Biochemist: The target is a GntR family transcriptional regulator from Oscillospiraceae: MLTIDLQSRQPIYEQLIYRMSELVALGALAPGEQLPSVRALARDLGINPNTVQKAYQELERRGVICSVAGKGSFIAGGDSAGETLRMRSLEKIRDALESGRRAGVSRAQALETVEYVYKEANV

The starting design is an 88-residue minibinder: MSEEEKKEKARLVLNVLMEELDTLLDEFEAKPPKERSKKELDELMGKAIIGGILVFILYKKYGFLSDEEAERYTKILRNYAQQLLAAQ

Here is the predicted structure of the unmutated complex.
């Protein structure tokens, strides 16, 4: 594994995002499925709705869900939402490659990293 | 994958999530209150919220959880959230 994030503090959200993505791949979570409302979930957990709203905003930042004003929040996916997630992901990949190139990562090293990531995921 | 295999996988993910929440909450509460960061608290609360989303979808939308299972998971998550609030 060539990617070591010495400054990242997000293993908790990474594992949850992976698990939600796995459930989507299994068909247990359908893209476009509506999440519980912020108020309903806050009531179920006994917490402030603003706390739930912050978590939904973070999930949206990471591309796990998408929110539509006045309509609610939905599992990211479907034609439009899936394309948005892919484009956001490609942008992050591009930024990481640019940063790595400036730090001296060669094209060959970058390509090895790509192969490692896809081989580990069996794709 | 059969419906039964999908249900089993979904339950496994929820159980792993619950075990992780229990461990992380114990570690958070083991810290003196002054060493507990707001960011760490928010991350743990976010994890509990994700658990609630999963329970809702698997129970209400897909019918993969029994009434008793959904109630049990929801109670566990509520207790975690309340313990996090009390630990501030």
């Amino acid at each position: 594994m060539l990617t070591i994030d010495l400054q990242s503090r997000q293993p908790i959200y990474e594992q949850l995002i992976y698990r939600m993505s796995e459930l989507v791949a299994l068909g247990a979570l359908a893209p476009g499925e509506q999440l519980p409302s912020v108020r309903a979930l806050a009531r179920d957990l006994g917490i402030n709705p603003n706390t739930v709203q912050k978590a939904y905003q973070e999930l949206e930042r990471r591309g796990v869900i998408c929110s539509v004003a006045g309509k609610g929040s939905f599992i990211a996916g479907g034609d439009s939402a899936g394309e948005t997630l892919r484009m956001r992901s490609l942008e992050k990949i591009r930024d990481a490659l640019e940063s790595g190139r400036r730090a001296g990562v060669s094209r060959a090293q970058a390509l090895e990293t790509v192969e490692y990531v896809y081989k580990e995921a069996n794709v | 994958m059969s419906e039964e295999e999908k249900k089993e996988k979904a339950r496994l993910v929820l159980n792993v999530l619950m075990e992780e929440l229990d461990t992380l909450l114990d570690e958070f509460e083991a810290k003196p209150p002054k060493e507990r960061s707001k960011k760490e608290l928010d991350e743990l609360m976010g994890k509990a919220i994700i658990g609630g989303i999963l329970v809702f979808i698997l129970y209400k939308k897909y019918g993969f959880l029994s009434d008793e299972e959904a109630e049990r998971y929801t109670k566990i998550l509520r207790n975690y959230a309340q313990q996090l609030l009390a630990a501030q």

Where do they meet?

Structural biologist: The binder's second helix lies across a largely nonpolar surface that includes target L16, M20, L35, V52 and Y56. Its first helix sits by target R19 and L23, and its third by target D44 to G46. The structures, and the effect of every change, are inferred from computer predictions rather than measured.

Biochemist: Each round alters the parent, the best binder so far. What does M45N do?

Structural biologist: Binder M45, in the second helix, rests against target I47. The change ranks worse. Asparagine only grazes I47, and binder I49 and I50 lose some packing, although binder I53 reaches target L41. A short, polar side chain probably covers this greasy spot poorly.

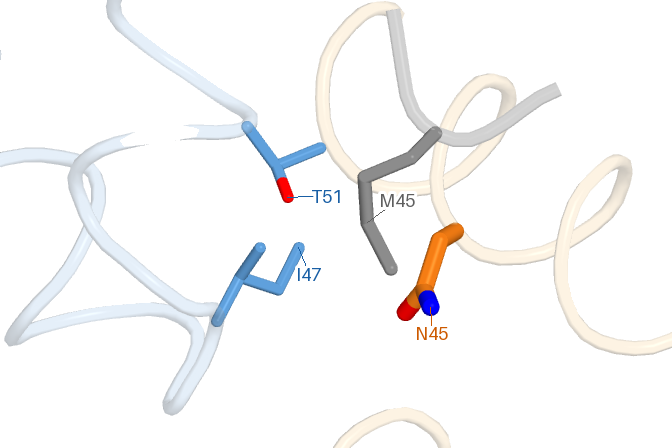
M45N near target I47 and T51, with the old side chain gray, the new one orange and target residues blue. In every panel, a dashed line is a polar contact in that particular model; the text follows the consensus of the predictions, so the two can differ.

Biochemist: What about E20I + K47D + I57V?

Structural biologist: Binder E20, in the first helix, forms a salt bridge with target R19. In the second, K47 touches target I12 and L16, and I57 touches target L29 and I75. Together the changes rank far worse. I20 moves to target I4, L6 and I12, D47 adds packing and a backbone hydrogen bond with target Y13, and V57 loses target I75. The missing bridge, a charge in nonpolar surroundings and thinner packing could all contribute.

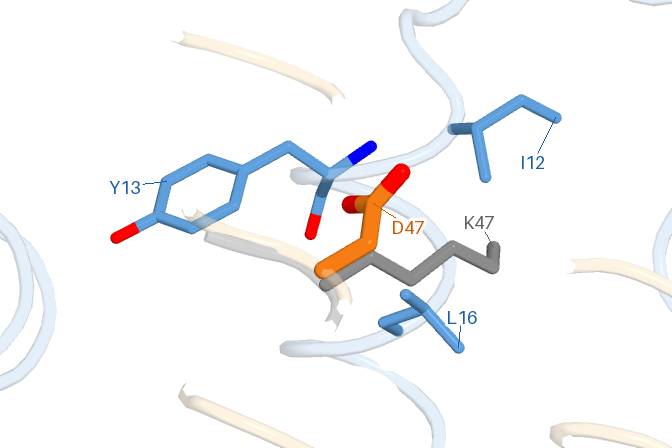
K47D beside target I12, Y13 and L16.

Biochemist: And R78L, in the third helix?

Structural biologist: Binder R78 hydrogen-bonds to the backbone of target D44 and leans on target L45. With leucine, the design ranks worse. The L45 contact survives, but this side chain cannot donate a hydrogen bond, which is the likely cost.

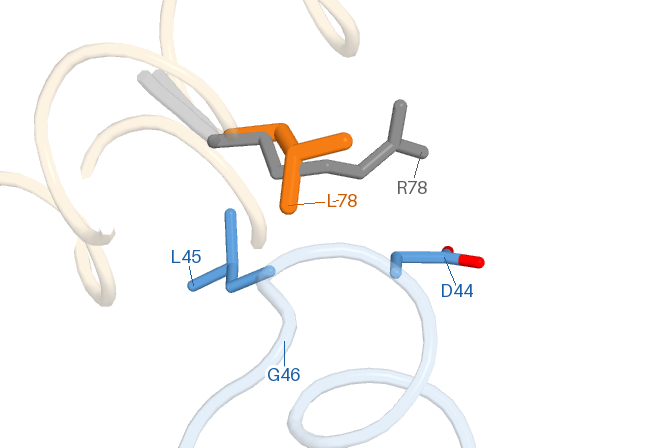
R78L beside target D44, L45 and G46.

Biochemist: How does E20I fare alone?

Structural biologist: It replaces the salt bridge partner of target R19, and it ranks worse. Isoleucine touches target I4 instead, apparently too little to repay the lost charge pair.

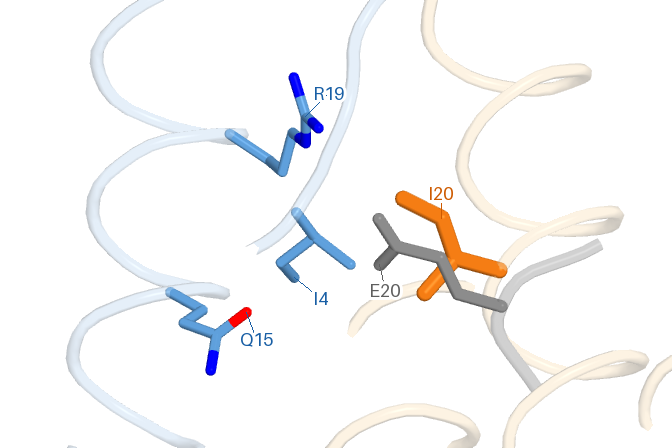
E20I with target I4, Q15 and R19.

Biochemist: What happens with I53L?

Structural biologist: Binder I53, midway along the second helix, sits against target L35 and Y56. Leucine ranks worse, although it keeps both and adds target P36 and L41. The contacts don't explain this result.

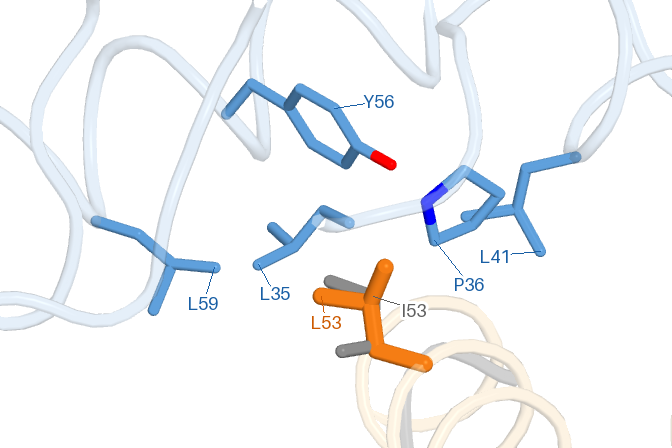
I53L among target L35, P36, L41, Y56 and L59.

Biochemist: And I57E + L58K + Q82K?

Structural biologist: Binder I57 covers target L29 and I75, while its neighbor L58 has no consistent partner. Binder Q82, in the third helix, hydrogen-bonds to the backbone of target L45 and G46. This round ranks far worse, and the binder cannot be placed reliably. Burying a charge at position 57 is a plausible cause, but the changes aren't separated.

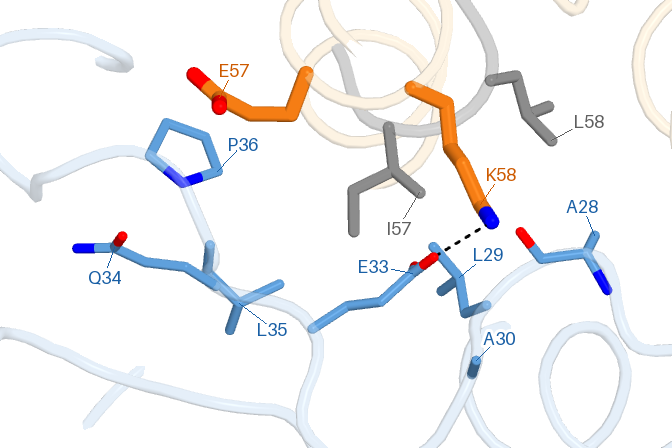
L58K and I57E, with target residues including L29, E33 and L35.

Biochemist: How about K47H?

Structural biologist: Binder K47 lies against target I12 and L16. Histidine ranks better, so this becomes the parent. It keeps only the L16 contact, which suggests that a mostly neutral ring suits these nonpolar neighbors better than a full charge.

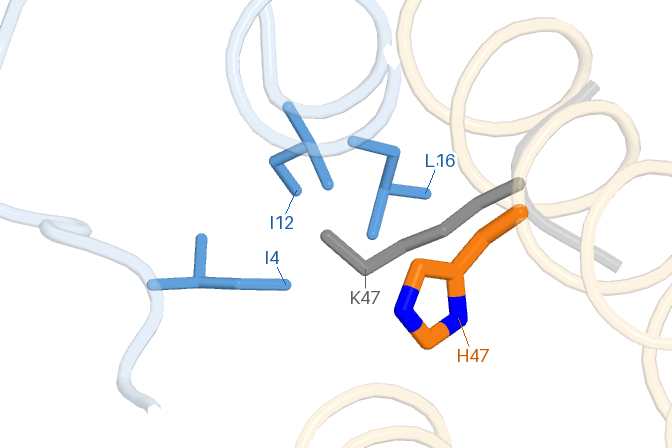
K47H near target I4, I12 and L16.

Biochemist: With H47 in place, what does E27Q do?

Structural biologist: Binder E27, in the first helix, makes no lasting contact with the target. The ranking hardly moves, and the parent stays. Glutamine just brushes target L6, so the position seems peripheral.

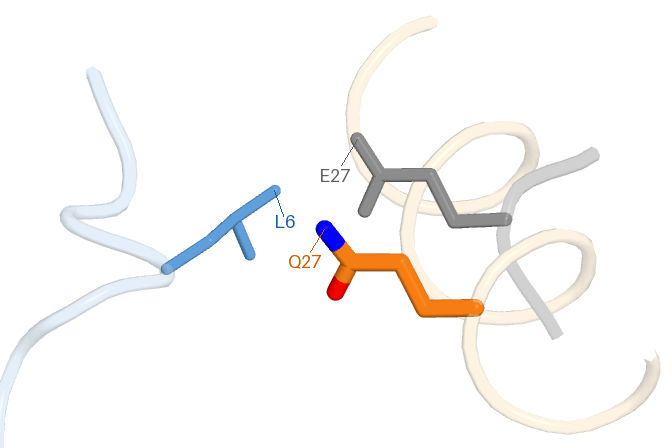
E27Q near target L6.

Biochemist: What about I50R + K61I + Q82W?

Structural biologist: In this parent's second helix, I50 touches target Y13 and L16, and K61 touches target E33 and Q34. Binder Q82 retains its backbone hydrogen bonds. The combination ranks far worse, leaving no trustworthy arrangement of the complex. Arginine in the nonpolar center is my suspect, though either other change could contribute.

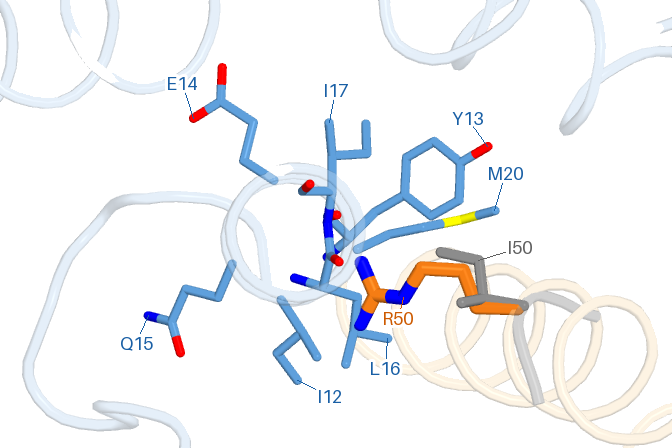
I50R laid onto the parent's pose, with target residues including Y13, L16 and M20.

Biochemist: And Q82E?

Structural biologist: Binder Q82 donates hydrogen bonds to the backbone of target L45 and G46. Glutamate ranks about level with the parent and isn't kept. It has no stable target contact, so those bonds seem to add little.

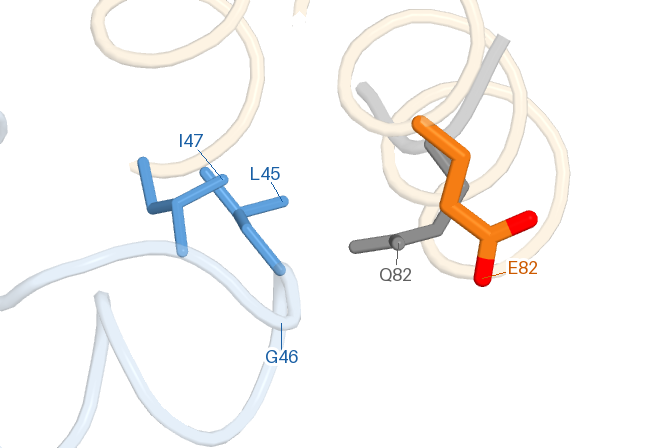
Q82E beside target L45, G46 and I47.

Biochemist: How does K61L fare?

Structural biologist: Binder K61 lies along target E33 and Q34. The variant ranks worse. Leucine keeps only E33, while binder Y62 gains a hydrogen bond to that residue and binder L77 reaches target L45. A bulky, greasy group may be a poor neighbor for the target's carboxylate.

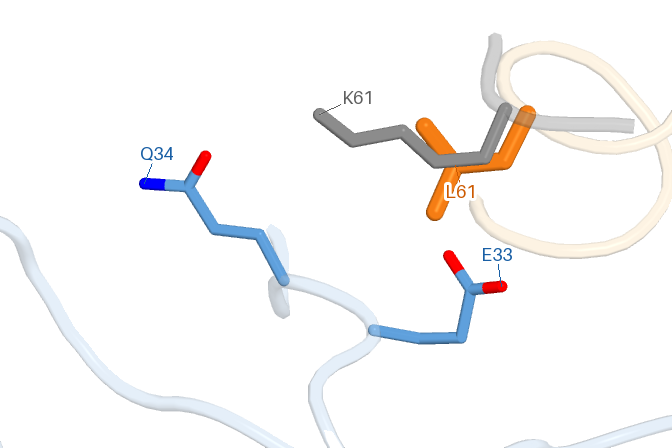
K61L beside target E33 and Q34.

Biochemist: And K61G?

Structural biologist: Starting from the same lysine against target E33 and Q34, glycine ranks better and is carried forward. It scarcely reaches E33, but binder F56 now touches target Q34, binder I57 touches target E33, and binder Y62 hydrogen-bonds to the backbone of target A28. Removing the side chain may let these neighbors settle closer.

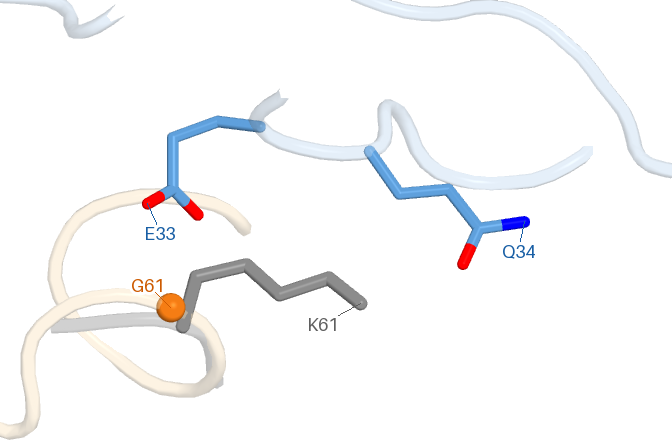
K61G beside target E33 and Q34.

Biochemist: The parent now carries H47 and G61. What does F56L do?

Structural biologist: Binder F56, in the second helix, spans target Q34, L35 and P36. Replacing it ranks far worse. Leucine holds only P36, and new contacts from binder E20 and I50 don't compensate. The broad ring probably covers this loop in a way leucine cannot.

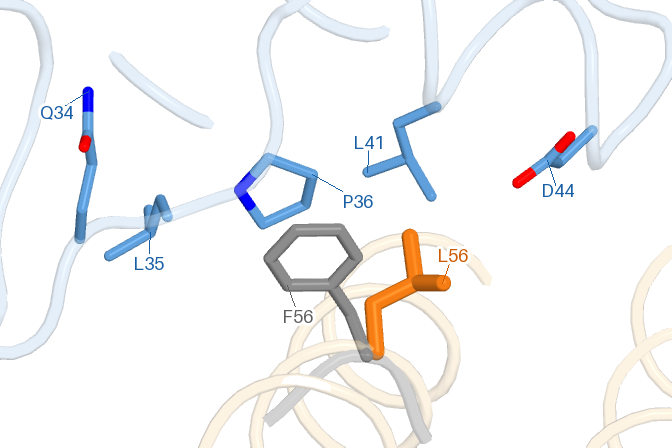
F56L with target residues including Q34, L35 and P36.

Biochemist: What about L85F?

Structural biologist: Binder L85, late in the third helix, skims target G46 and I47. Phenylalanine ranks worse. It finds no steady partner, binder Q82 loses its hydrogen bonds, and binder F56 loses target Q34. Since the Q82 bonds looked dispensable, the added bulk may disturb the fit more widely.

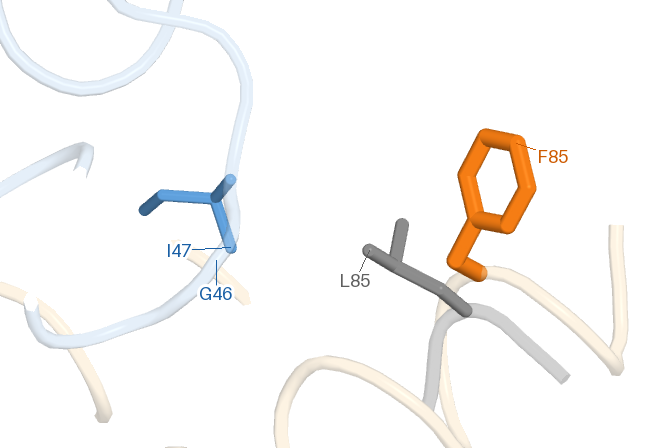
L85F near target G46 and I47.

Biochemist: And E20I + E35F + I50F?

Structural biologist: Binder E20 pairs with target R19, binder E35 sits in a loop with no regular partner, and binder I50 now touches target L16 and M20. This set ranks better and becomes the parent. Neither I20 nor F35 engages the target consistently, whereas F50 spreads over target L16, R19, M20 and L23. That ring is the likeliest source of the gain, especially as E20I alone hurt an earlier parent, but no variant isolates it.

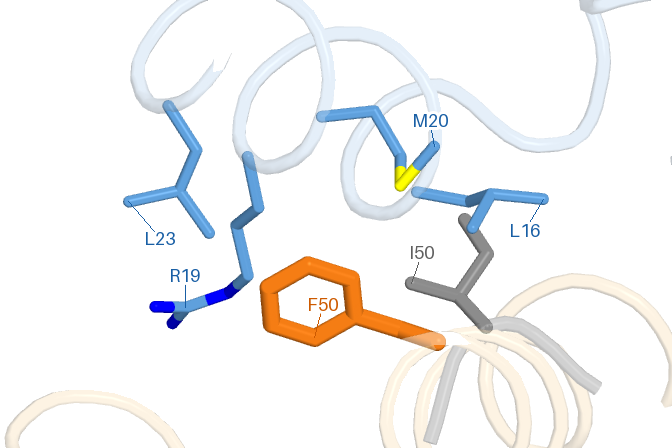
I50F among target L16, R19, M20 and L23.

Biochemist: What happens with A48V?

Structural biologist: Binder A48, in the second helix, nestles against target L45. The design ranks far worse with valine, which hardly meets L45. The binder shifts, gaining first-helix contacts while its D42 and E43 lose target Y13. There is probably no room for a branched side chain.

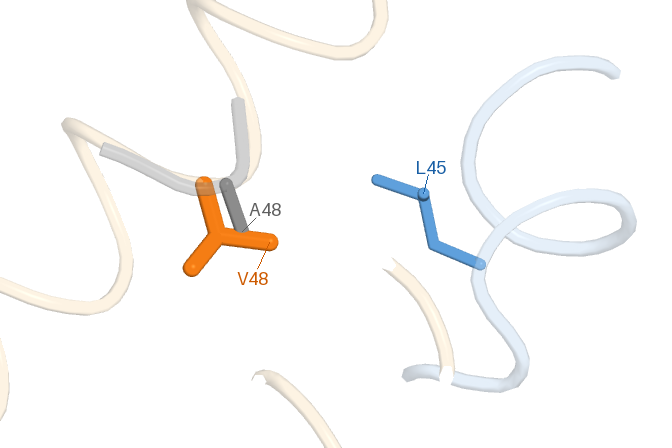
A48V near target L45, with the old binder laid onto the new pose.

Biochemist: And K7G?

Structural biologist: Binder K7, early in the first helix, lightly brushes target G27, A28 and A30. Glycine here ranks far worse. Those contacts fade, the binder shifts, and its D42 and E43 again lose target Y13. Such light contacts hardly explain the drop; glycine may loosen the helix.

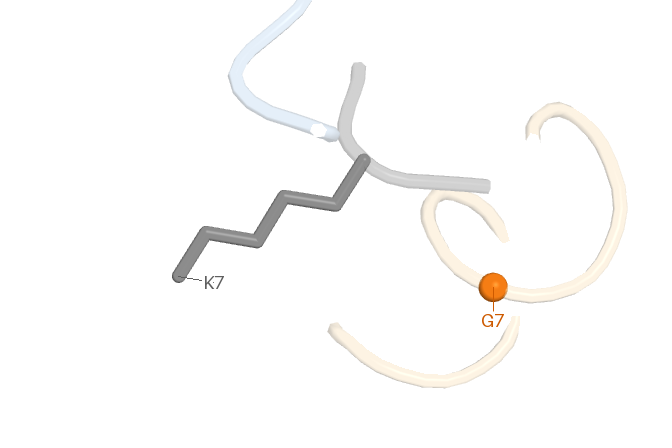
K7G, with the old binder laid onto the new pose and no target residue close enough to draw.

Biochemist: What does K6D do?

Structural biologist: Binder K6, in the same helix, rests on target G27. The change ranks far worse. Aspartate still touches G27, but binder D42 loses target Y13. A negative charge may sit badly near this loop's backbone carbonyls, though the contacts leave the cause unclear.

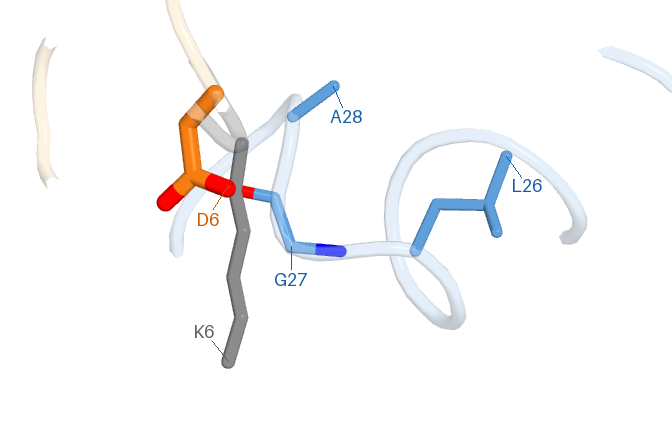
K6D near target L26, G27 and A28.

Biochemist: Which design comes out best overall?

Structural biologist: The one carrying E20I + E35F + K47H + I50F + K61G: MSEEEKKEKARLVLNVLMEILDTLLDEFEAKPPKFRSKKELDELMGHAIFGGILVFILYKGYGFLSDEEAERYTKILRNYAQQLLAAQ

It ranks far better than the start, and its interface is predicted with confidence, though whether it really binds is unknown.

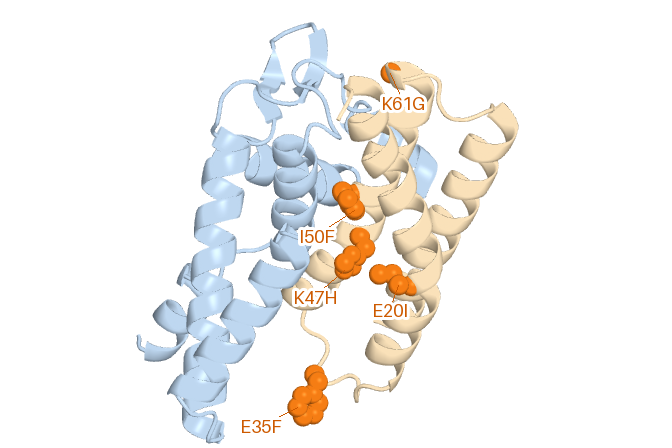
The final complex, with the target pale blue, the binder pale orange and side chains that differ from the start as orange spheres.

Biochemist: So what does this target want from a binder?

Structural biologist: The predictions favor a nonpolar face on the binder's second helix, made of M45, I49, F50, I53, L54, F56 and I57. An aromatic ring suits position 56, over target Q34 to P36, and probably position 50, over target L16 to L23. Shape matters too, with isoleucine preferred to leucine at binder position 53 and alanine to valine at 48. Of the residues tried, histidine does best at 47 and glycine at 61.

Around that face, the modelled binder hydrogen-bonds to the target's backbone through its E43, Y62, R78 and Q82. Single changes support keeping R78, while Q82 tolerates glutamate. The predictions also favor retaining binder K6 and K7.

They disfavor a short polar residue at binder position 45, extra bulk at 48 or 85, and leucine at 56, 61 or 78. Charges at 50 and 57 also look best avoided, although that evidence comes only from combined changes.